Mutating an antibody Fv against a RelE/ParE family protein

The target is a bacterial plasmid stabilization system protein of the RelE/ParE family. The antibody sits mainly on one of its helices and a neighbouring strand.

Target sequence: MKQVVFHPLAEKELIDAAIYYEGQEPDLGEKYLAEVGQAVSFIAQYPEAGFIVRGSLRRLTLPKFPYYLLYRVLGNAQIRVLAVAHHKRRPKYWVDRE

Starting antibody: VH: EVQLVQSGPELKKPGASVKVSCKASGYTSTFDTMNWVRQAPGQGLEWMGWIITFPSNPTYADDFKGRFVFSLDTSVSTAYLQISSLKAEDTAVYYCERFVNEPNWGQGTLVTVSS VL: DIQVTQSPSSLSASVGDRVTITCITSTDDIYVLNWYQQKPGKVPKLLISGTSNLQPGVPSRFSGSGSGTDFTLTISSLQPEDVATYYCLQATITSQTFGQGTKVEIK

Backbone model:
Amino acid sequence: MKQVVFHPLAEKELIDAAIYYEGQEPDLGEKYLAEVGQAVSFIAQYPEAGFIVRGSLRRLTLPKFPYYLLYRVLGNAQIRVLAVAHHKRRPKYWVDRE
Amino acid sequence: EVQLVQSGPELKKPGASVKVSCKASGYTSTFDTMNWVRQAPGQGLEWMGWIITFPSNPTYADDFKGRFVFSLDTSVSTAYLQISSLKAEDTAVYYCERFVNEPNWGQGTLVTVSS
Amino acid sequence: DIQVTQSPSSLSASVGDRVTITCITSTDDIYVLNWYQQKPGKVPKLLISGTSNLQPGVPSRFSGSGSGTDFTLTISSLQPEDVATYYCLQATITSQTFGQGTKVEIK
């Protein structure tokens, strides 16, 4: 049973970016997915590591790719990833995601 | 409740190899991150690295790149630490550790390397 | 890897004394600073997570504080059962580092 659940739009963002990177260089999409997987595993261990955006909403910036994870820590130790966002996207474009 | 049960103590000669197992048991049979931590006799804790489930990918601390290999067998919910070309300074207790709501430590595996 | 300097390496104090242990990280670019207690022959026990969050079942005489590169574990009134070695741990997405430990003894 996974502790982490992706919003459908966040999952789409993840997949779309991975396809884009693989199109740029062989294996670059795999490196991107590995970095996201590492970041997701990190917030599963340390849910409060991300900067508080507001309330229970937090963000964690990836070390090598220009993306951040936007996530919410739920009361049952579940983490919901709401966005896998390029840092140049319109600020708070994810504001309506639950 | 989650428990981590490690394989028993090992006595090895320099140049040999050892494989320490860490089985997740109890309530859950799966895990998404396993940390490995070393403690030499009378010394402090050292983070060796971790392995994640998806994608299955190890990360090693700088001092543990080379002779130390982490692996997972998810079909039996077991993580492994393999140490090759054992040296006397590899003598230590090796812990696995996993965070699920709280830290869960294995009981430790003493590996003794002696000629 | 990020370096963590923990001080003192050992201390001896009387029951009831206030004890302070310090960790300094080589960068302020860390995500997590935790404190662990380890008694001889036992596995480490998490006391404080995220700099200041006291874990369930940990006595309120333990507290943590700090920011940037400087972090502190405080035992407000040392008790005999607090004899142990204490470690801080920094964590980022790519690495974790323990401090070298502080052995706490009773005079």

Every structure and every effect on binding described here comes from computation rather than measurement. Residues are numbered sequentially along each chain, not by an antibody scheme. Those of the binder are marked VH or VL.

At the start, VH Trp50 and VH Ile52 lie along the target helix around Gln38, while VL Tyr31, VL Ala91 and VL Ile93 gather around target Phe42. Each mutant is made from and compared with the baseline, the best design so far.

Mutant 1. VH aspartate 32, which grazes target Ser41, is changed to tyrosine. Computed binding goes down. The tyrosine finds no lasting contact, so it seems to add bulk to CDR-H1 without adding interface.

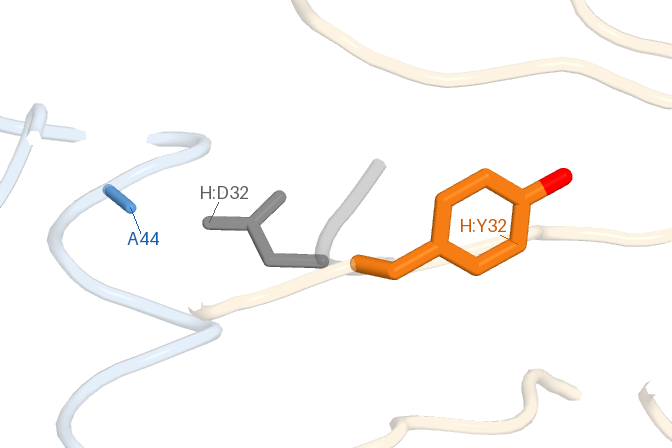
VH aspartate 32 to tyrosine, with the old side chain in gray, the new one in orange and target Ala44 in blue. These views use one predicted model apiece and draw its polar contacts as dashes; a bond that most other predictions lack is treated as absent in the text.

Mutant 2. VL isoleucine 93, nestled against target Gln38, Ala39, Phe42, Leu60 and Pro63, is changed to glutamate. The mutant is predicted to bind more weakly. Glutamate makes a backbone hydrogen bond to Gln38 but gives up Ala39 and Leu60, and hydrogen bonds from VH Thr59 and VL Tyr31 disappear. A charged group probably suits this largely nonpolar patch poorly.

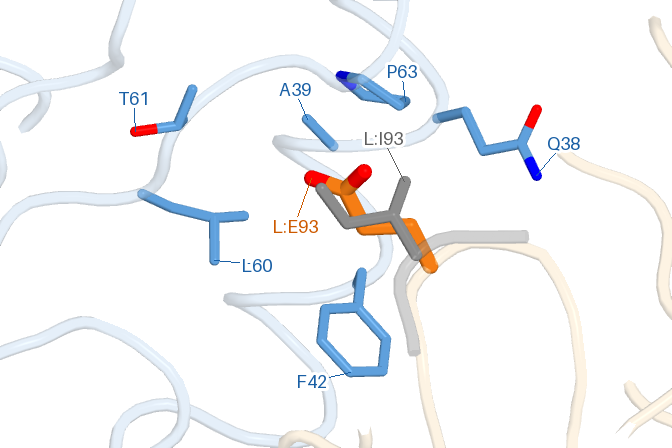
VL isoleucine 93 to glutamate, with target Gln38, Ala39, Phe42, Leu60 and Pro63.

Mutant 3. VH phenylalanine 99, resting on target Gln45, is changed to threonine. Computed binding holds about level, and the baseline stays. Threonine also reaches Gln45, which suggests that this contact needs no aromatic ring.

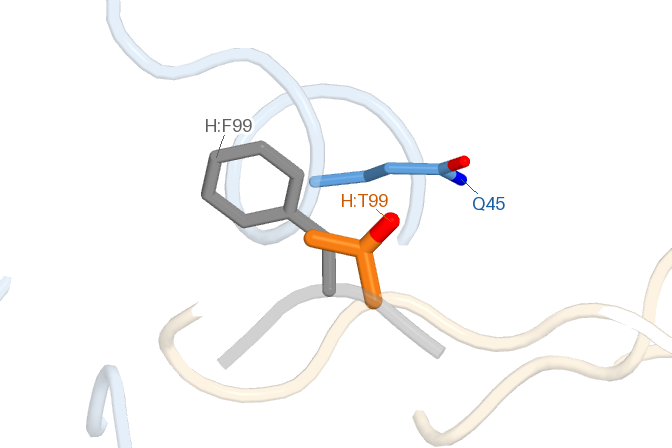
VH phenylalanine 99 to threonine, with target Gln45.

Mutant 4. VH phenylalanine 31, which has no stable contact with the target, is changed to tryptophan. Computed binding goes up, and this becomes the baseline. Tryptophan lies against target Val4 and Phe6 on a strand and Gly37 and Val40 on the helix. Its larger ring system probably buries a hydrophobic surface that phenylalanine covers poorly.

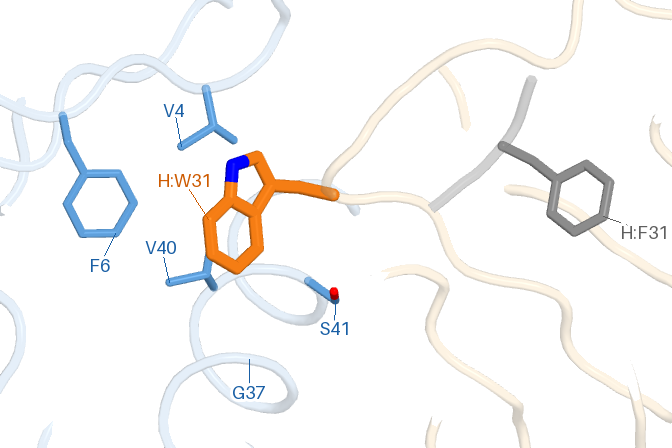
VH phenylalanine 31 to tryptophan, with the old binder laid onto the new pose beside target Val4, Phe6, Gly37 and Val40.

Mutant 5. The mutations are VH phenylalanine 54 to leucine and VL leucine 89 to tyrosine. The old residues just brush target Gly37 and Tyr46, respectively. Weaker binding is predicted. VL Tyr89 hydrogen-bonds to Tyr46 and VH Leu54 remains marginal, while VH Trp31 loses target Val4 and VH Pro55 loses target Leu33. The lost packing may outweigh the new bond, though neither mutation can be blamed alone.

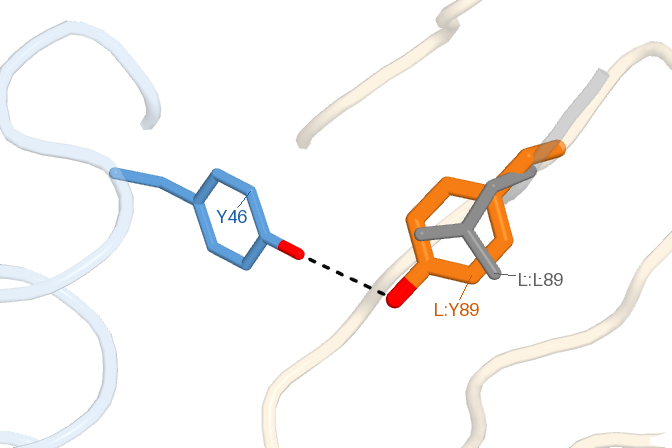
VL leucine 89 to tyrosine, with target Tyr46.

Mutant 6. VH tryptophan 50 to tyrosine is paired with VL asparagine 53 to tyrosine. The tryptophan spans target Gln38, Ser41, Phe42 and Gln45, and the asparagine skims target Glu48. Computed binding goes down. VL Tyr53 now leans on Glu48, but VH Tyr50 keeps only Gln38. Reduced coverage of the helix is a plausible cause, although the two effects are not separated.

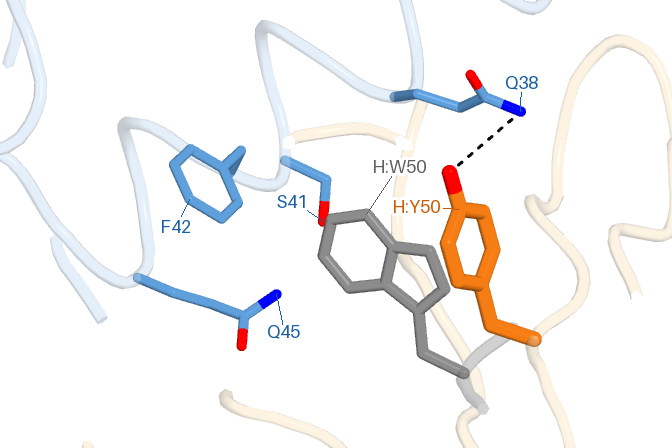
VH tryptophan 50 to tyrosine, with target Gln38, Ser41, Phe42 and Gln45.

Mutant 7. VL isoleucine 30, without a consistent target partner, is changed to tyrosine. Predicted binding is about the same, so the mutation is not kept. The ring meets target Thr61 and other contacts form, but VH Trp31 and VH Trp50 both lose some packing. The gains and losses may cancel.

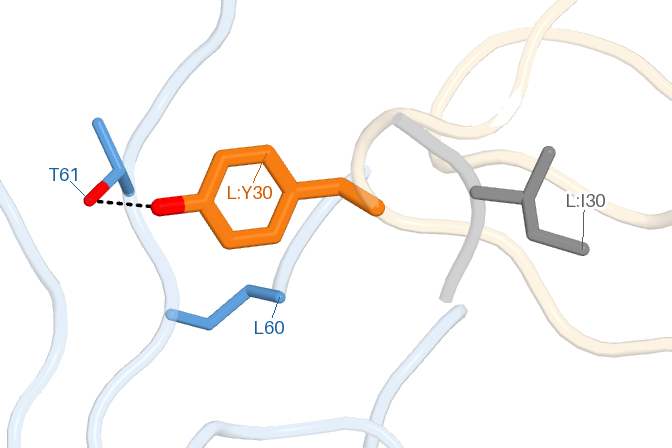
VL isoleucine 30 to tyrosine, with target Leu60 and Thr61.

Mutant 8. VH tryptophan 31 to phenylalanine comes with VL alanine 91 to phenylalanine. The tryptophan covers target Val4, Phe6, Gly37 and Val40, and the alanine sits against target Phe42 and Tyr46. Computed binding goes down sharply. The antibody cannot be placed reliably, so there are no contacts to read. Since the starting design tolerates VH Phe31, crowding at VL 91 is a reasonable but unproven suspect.

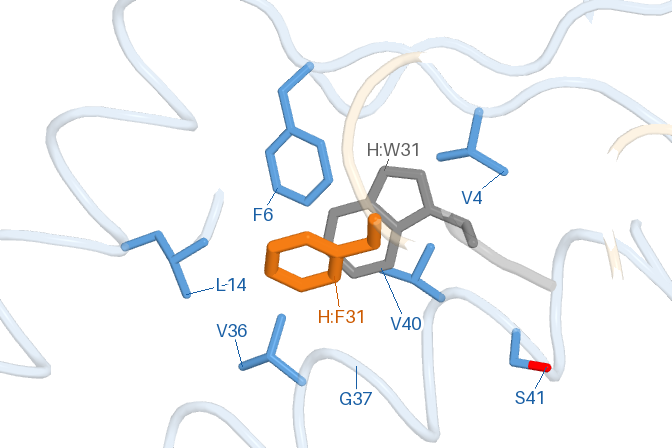
VH tryptophan 31 to phenylalanine, with target Val4, Phe6, Gly37 and Val40.

Mutant 9. The mutations are VH threonine 33 to arginine and VL alanine 91 to valine. The threonine touches target Gln45, and the alanine target Phe42 and Tyr46. This mutant is predicted to bind more tightly, and both mutations enter the baseline. VH Arg33 lies along target Ser41 and hydrogen-bonds to Gln45, while VL Val91 keeps both aromatic partners. VH Trp31 and VH Asn101 gain hydrogen bonds, though VH Trp31 and VH Trp50 shed some packing. Arginine's reach, a snugger fit by valine, or both could be responsible.

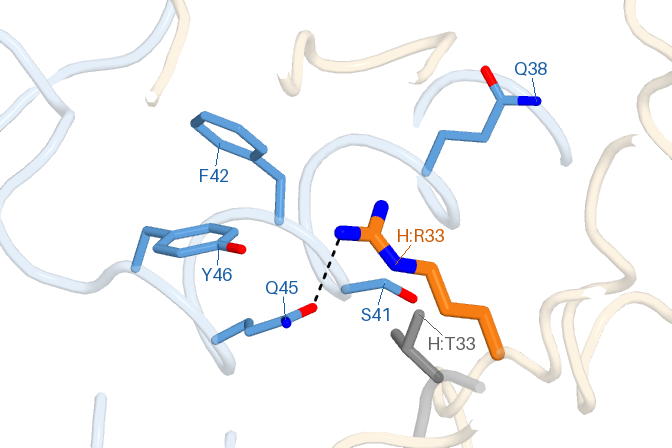
VH threonine 33 to arginine, with target Gln38, Ser41, Phe42 and Gln45.

Mutant 10. VH asparagine 57, in contact with target Ala34, is changed to tyrosine. Computed binding goes up, giving a new baseline. Tyrosine keeps Ala34 and extends to target Glu30. VH Ile52 and VH Pro55 also close on Ala34, and VH Trp50 gains a hydrogen bond to target Gln38 as VH Trp31 loses one to target Ser41. The benefit probably comes from CDR-H2 covering more of the helix.

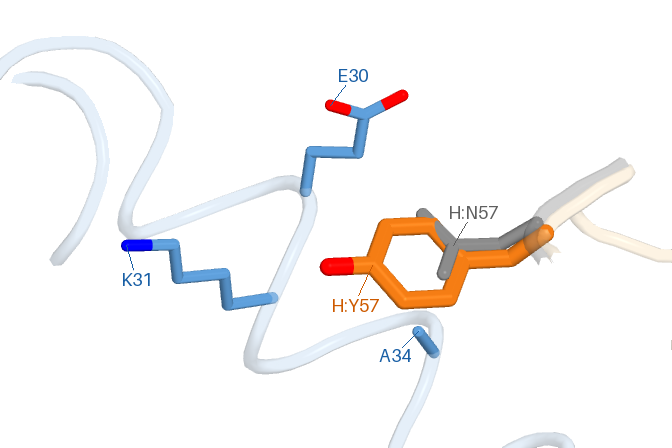
VH asparagine 57 to tyrosine, with target Glu30, Lys31 and Ala34.

Mutant 11. VH proline 55, set against target Leu33 and Ala34, is changed to tyrosine. The mutant is predicted to bind far more weakly. Tyrosine retains only Leu33, and VH Ile52 also parts from Ala34. Proline is compact and restricts the backbone, so it may hold this loop in a shape that fits the helix.

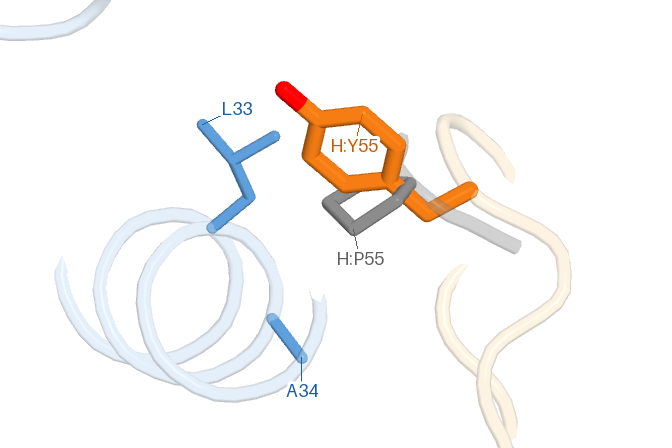
VH proline 55 to tyrosine, with target Leu33 and Ala34.

Mutant 12. VH threonine 30, which makes no persistent target contact, is changed to valine. Computed binding hardly moves, and the baseline stands. Valine likewise stays off the target, which probably explains the indifference, even though the backbone of VH Trp31 regains its hydrogen bond to target Ser41.

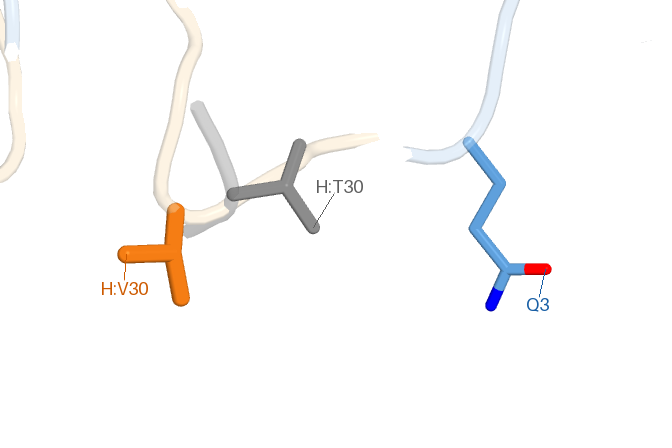
VH threonine 30 to valine, with target Gln3.

Mutant 13. VH phenylalanine 54 to valine accompanies VH phenylalanine 99 to leucine. The first ring grazes target Gly37 and the second rests on target Gln45. Predicted binding is essentially unchanged, and neither mutation is kept. The smaller residues make the same contacts, suggesting that neither ring contributes much.

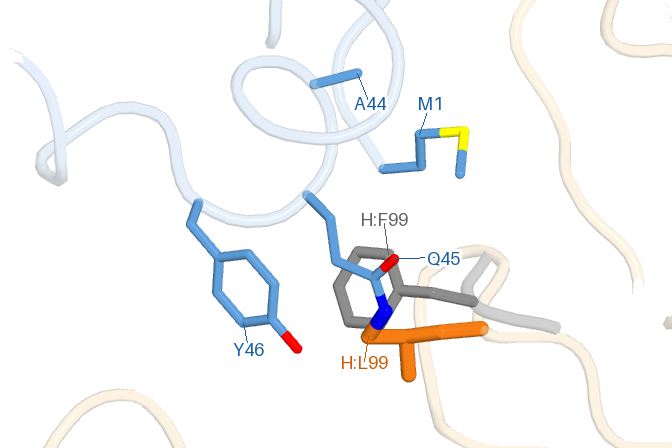
VH phenylalanine 99 to leucine, with target Met1, Ala44, Gln45 and Tyr46.

Mutant 14. The mutations are VH arginine 33 to isoleucine and VH phenylalanine 99 to serine. The arginine touches target Ser41 and hydrogen-bonds to target Gln45, which the phenylalanine also contacts. Computed binding stays about level, leaving the baseline in place. Isoleucine lies against target Gln38 and Ser41, serine only skims target Met1 and Gln45, and VH Tyr57 picks up target Lys31. New packing may compensate for the lost hydrogen bond, so arginine appears replaceable.

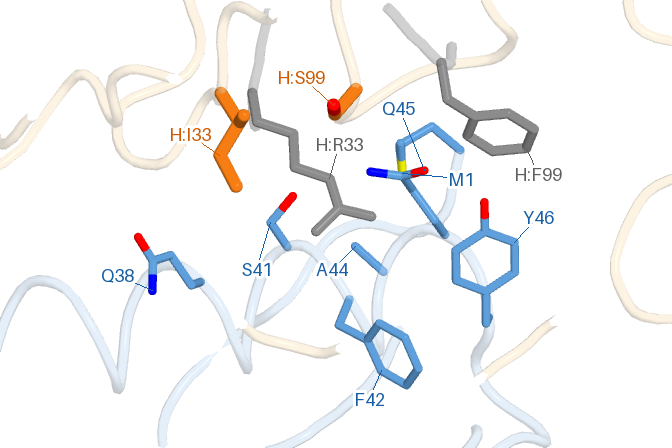
VH arginine 33 to isoleucine and VH phenylalanine 99 to serine, with target Met1, Gln38, Ser41 and Gln45.

Mutant 15. VH asparagine 101, which touches target Met1 and hydrogen-bonds to its backbone, is changed to tyrosine. There is little difference in computed binding, and asparagine stays. Tyrosine settles on target Gln3 instead, apparently trading one contact near the target's N-terminus for another of similar value.

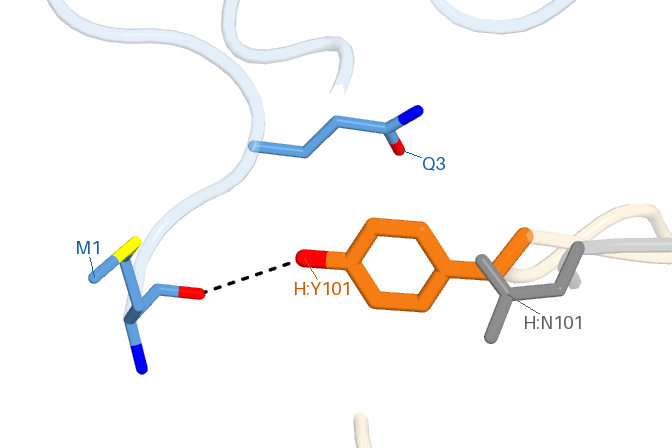
VH asparagine 101 to tyrosine, with target Met1 and Gln3.

Mutant 16. VL valine 91, lying against target Phe42 and Tyr46, is changed to arginine. Computed binding goes down steeply. No trustworthy arrangement of the complex emerges, so contacts cannot explain the loss. A long, charged side chain probably fits badly in an aromatic niche that accepts alanine and valine.

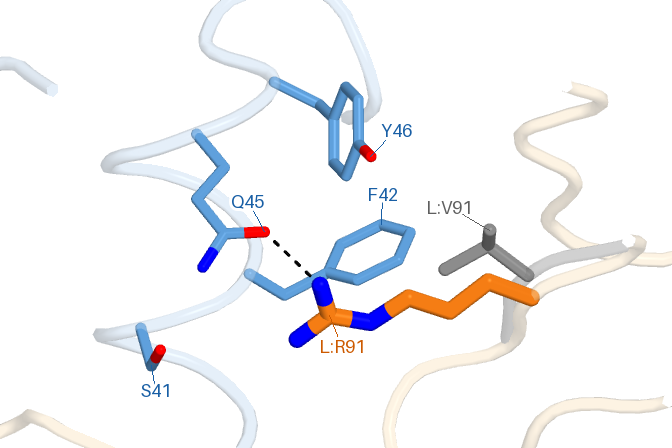
VL valine 91 to arginine, with target Ser41, Phe42, Gln45 and Tyr46.

The best design overall is mutant 10. It carries VH phenylalanine 31 to tryptophan, VH threonine 33 to arginine, VH asparagine 57 to tyrosine and VL alanine 91 to valine. It is predicted to bind far more tightly than the starting antibody, and its interface is modelled with confidence.

Final antibody: VH: EVQLVQSGPELKKPGASVKVSCKASGYTSTWDRMNWVRQAPGQGLEWMGWIITFPSYPTYADDFKGRFVFSLDTSVSTAYLQISSLKAEDTAVYYCERFVNEPNWGQGTLVTVSS VL: DIQVTQSPSSLSASVGDRVTITCITSTDDIYVLNWYQQKPGKVPKLLISGTSNLQPGVPSRFSGSGSGTDFTLTISSLQPEDVATYYCLQVTITSQTFGQGTKVEIK

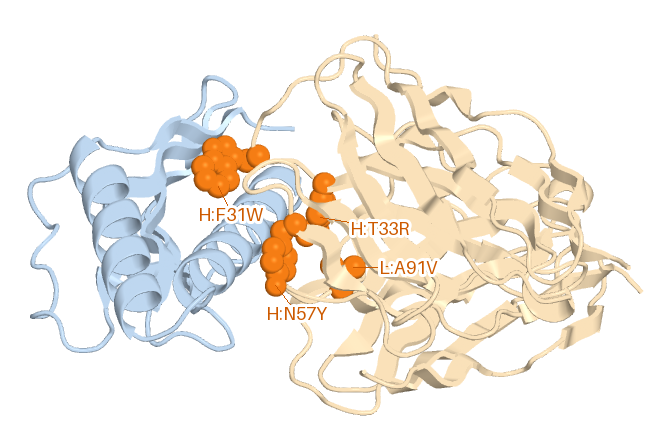
The final complex, with the target in pale blue, the binder in pale orange and the side chains that differ from the start as orange spheres.

Against this target, the predictions favor close coverage of the helix and the nonpolar patches beside it. In VH, that means tryptophan at 31 for the patch around target Phe6 and Val40, with proline at 55 and tyrosine at 57 around target Ala34. Tryptophan is best retained at VH 50, where it joins VH Thr59 in hydrogen-bonding to target Gln38. Arginine at VH 33 serves target Ser41 and Gln45, though isoleucine does about as well when paired with VH Ser99. In VL, the predictions favor a small nonpolar residue at 91 against target Phe42 and Tyr46, and a hydrophobic one such as isoleucine at 93.

They argue against charge at VL 91 or 93, against tyrosine at VH 32 or 55, and probably against bulk at VL 91. VH 30, 99 and 101 and VL 30 tolerate the substitutions tried but gain nothing from them. An added contact at the edge of the site is not expected to tighten binding if it costs more packing elsewhere.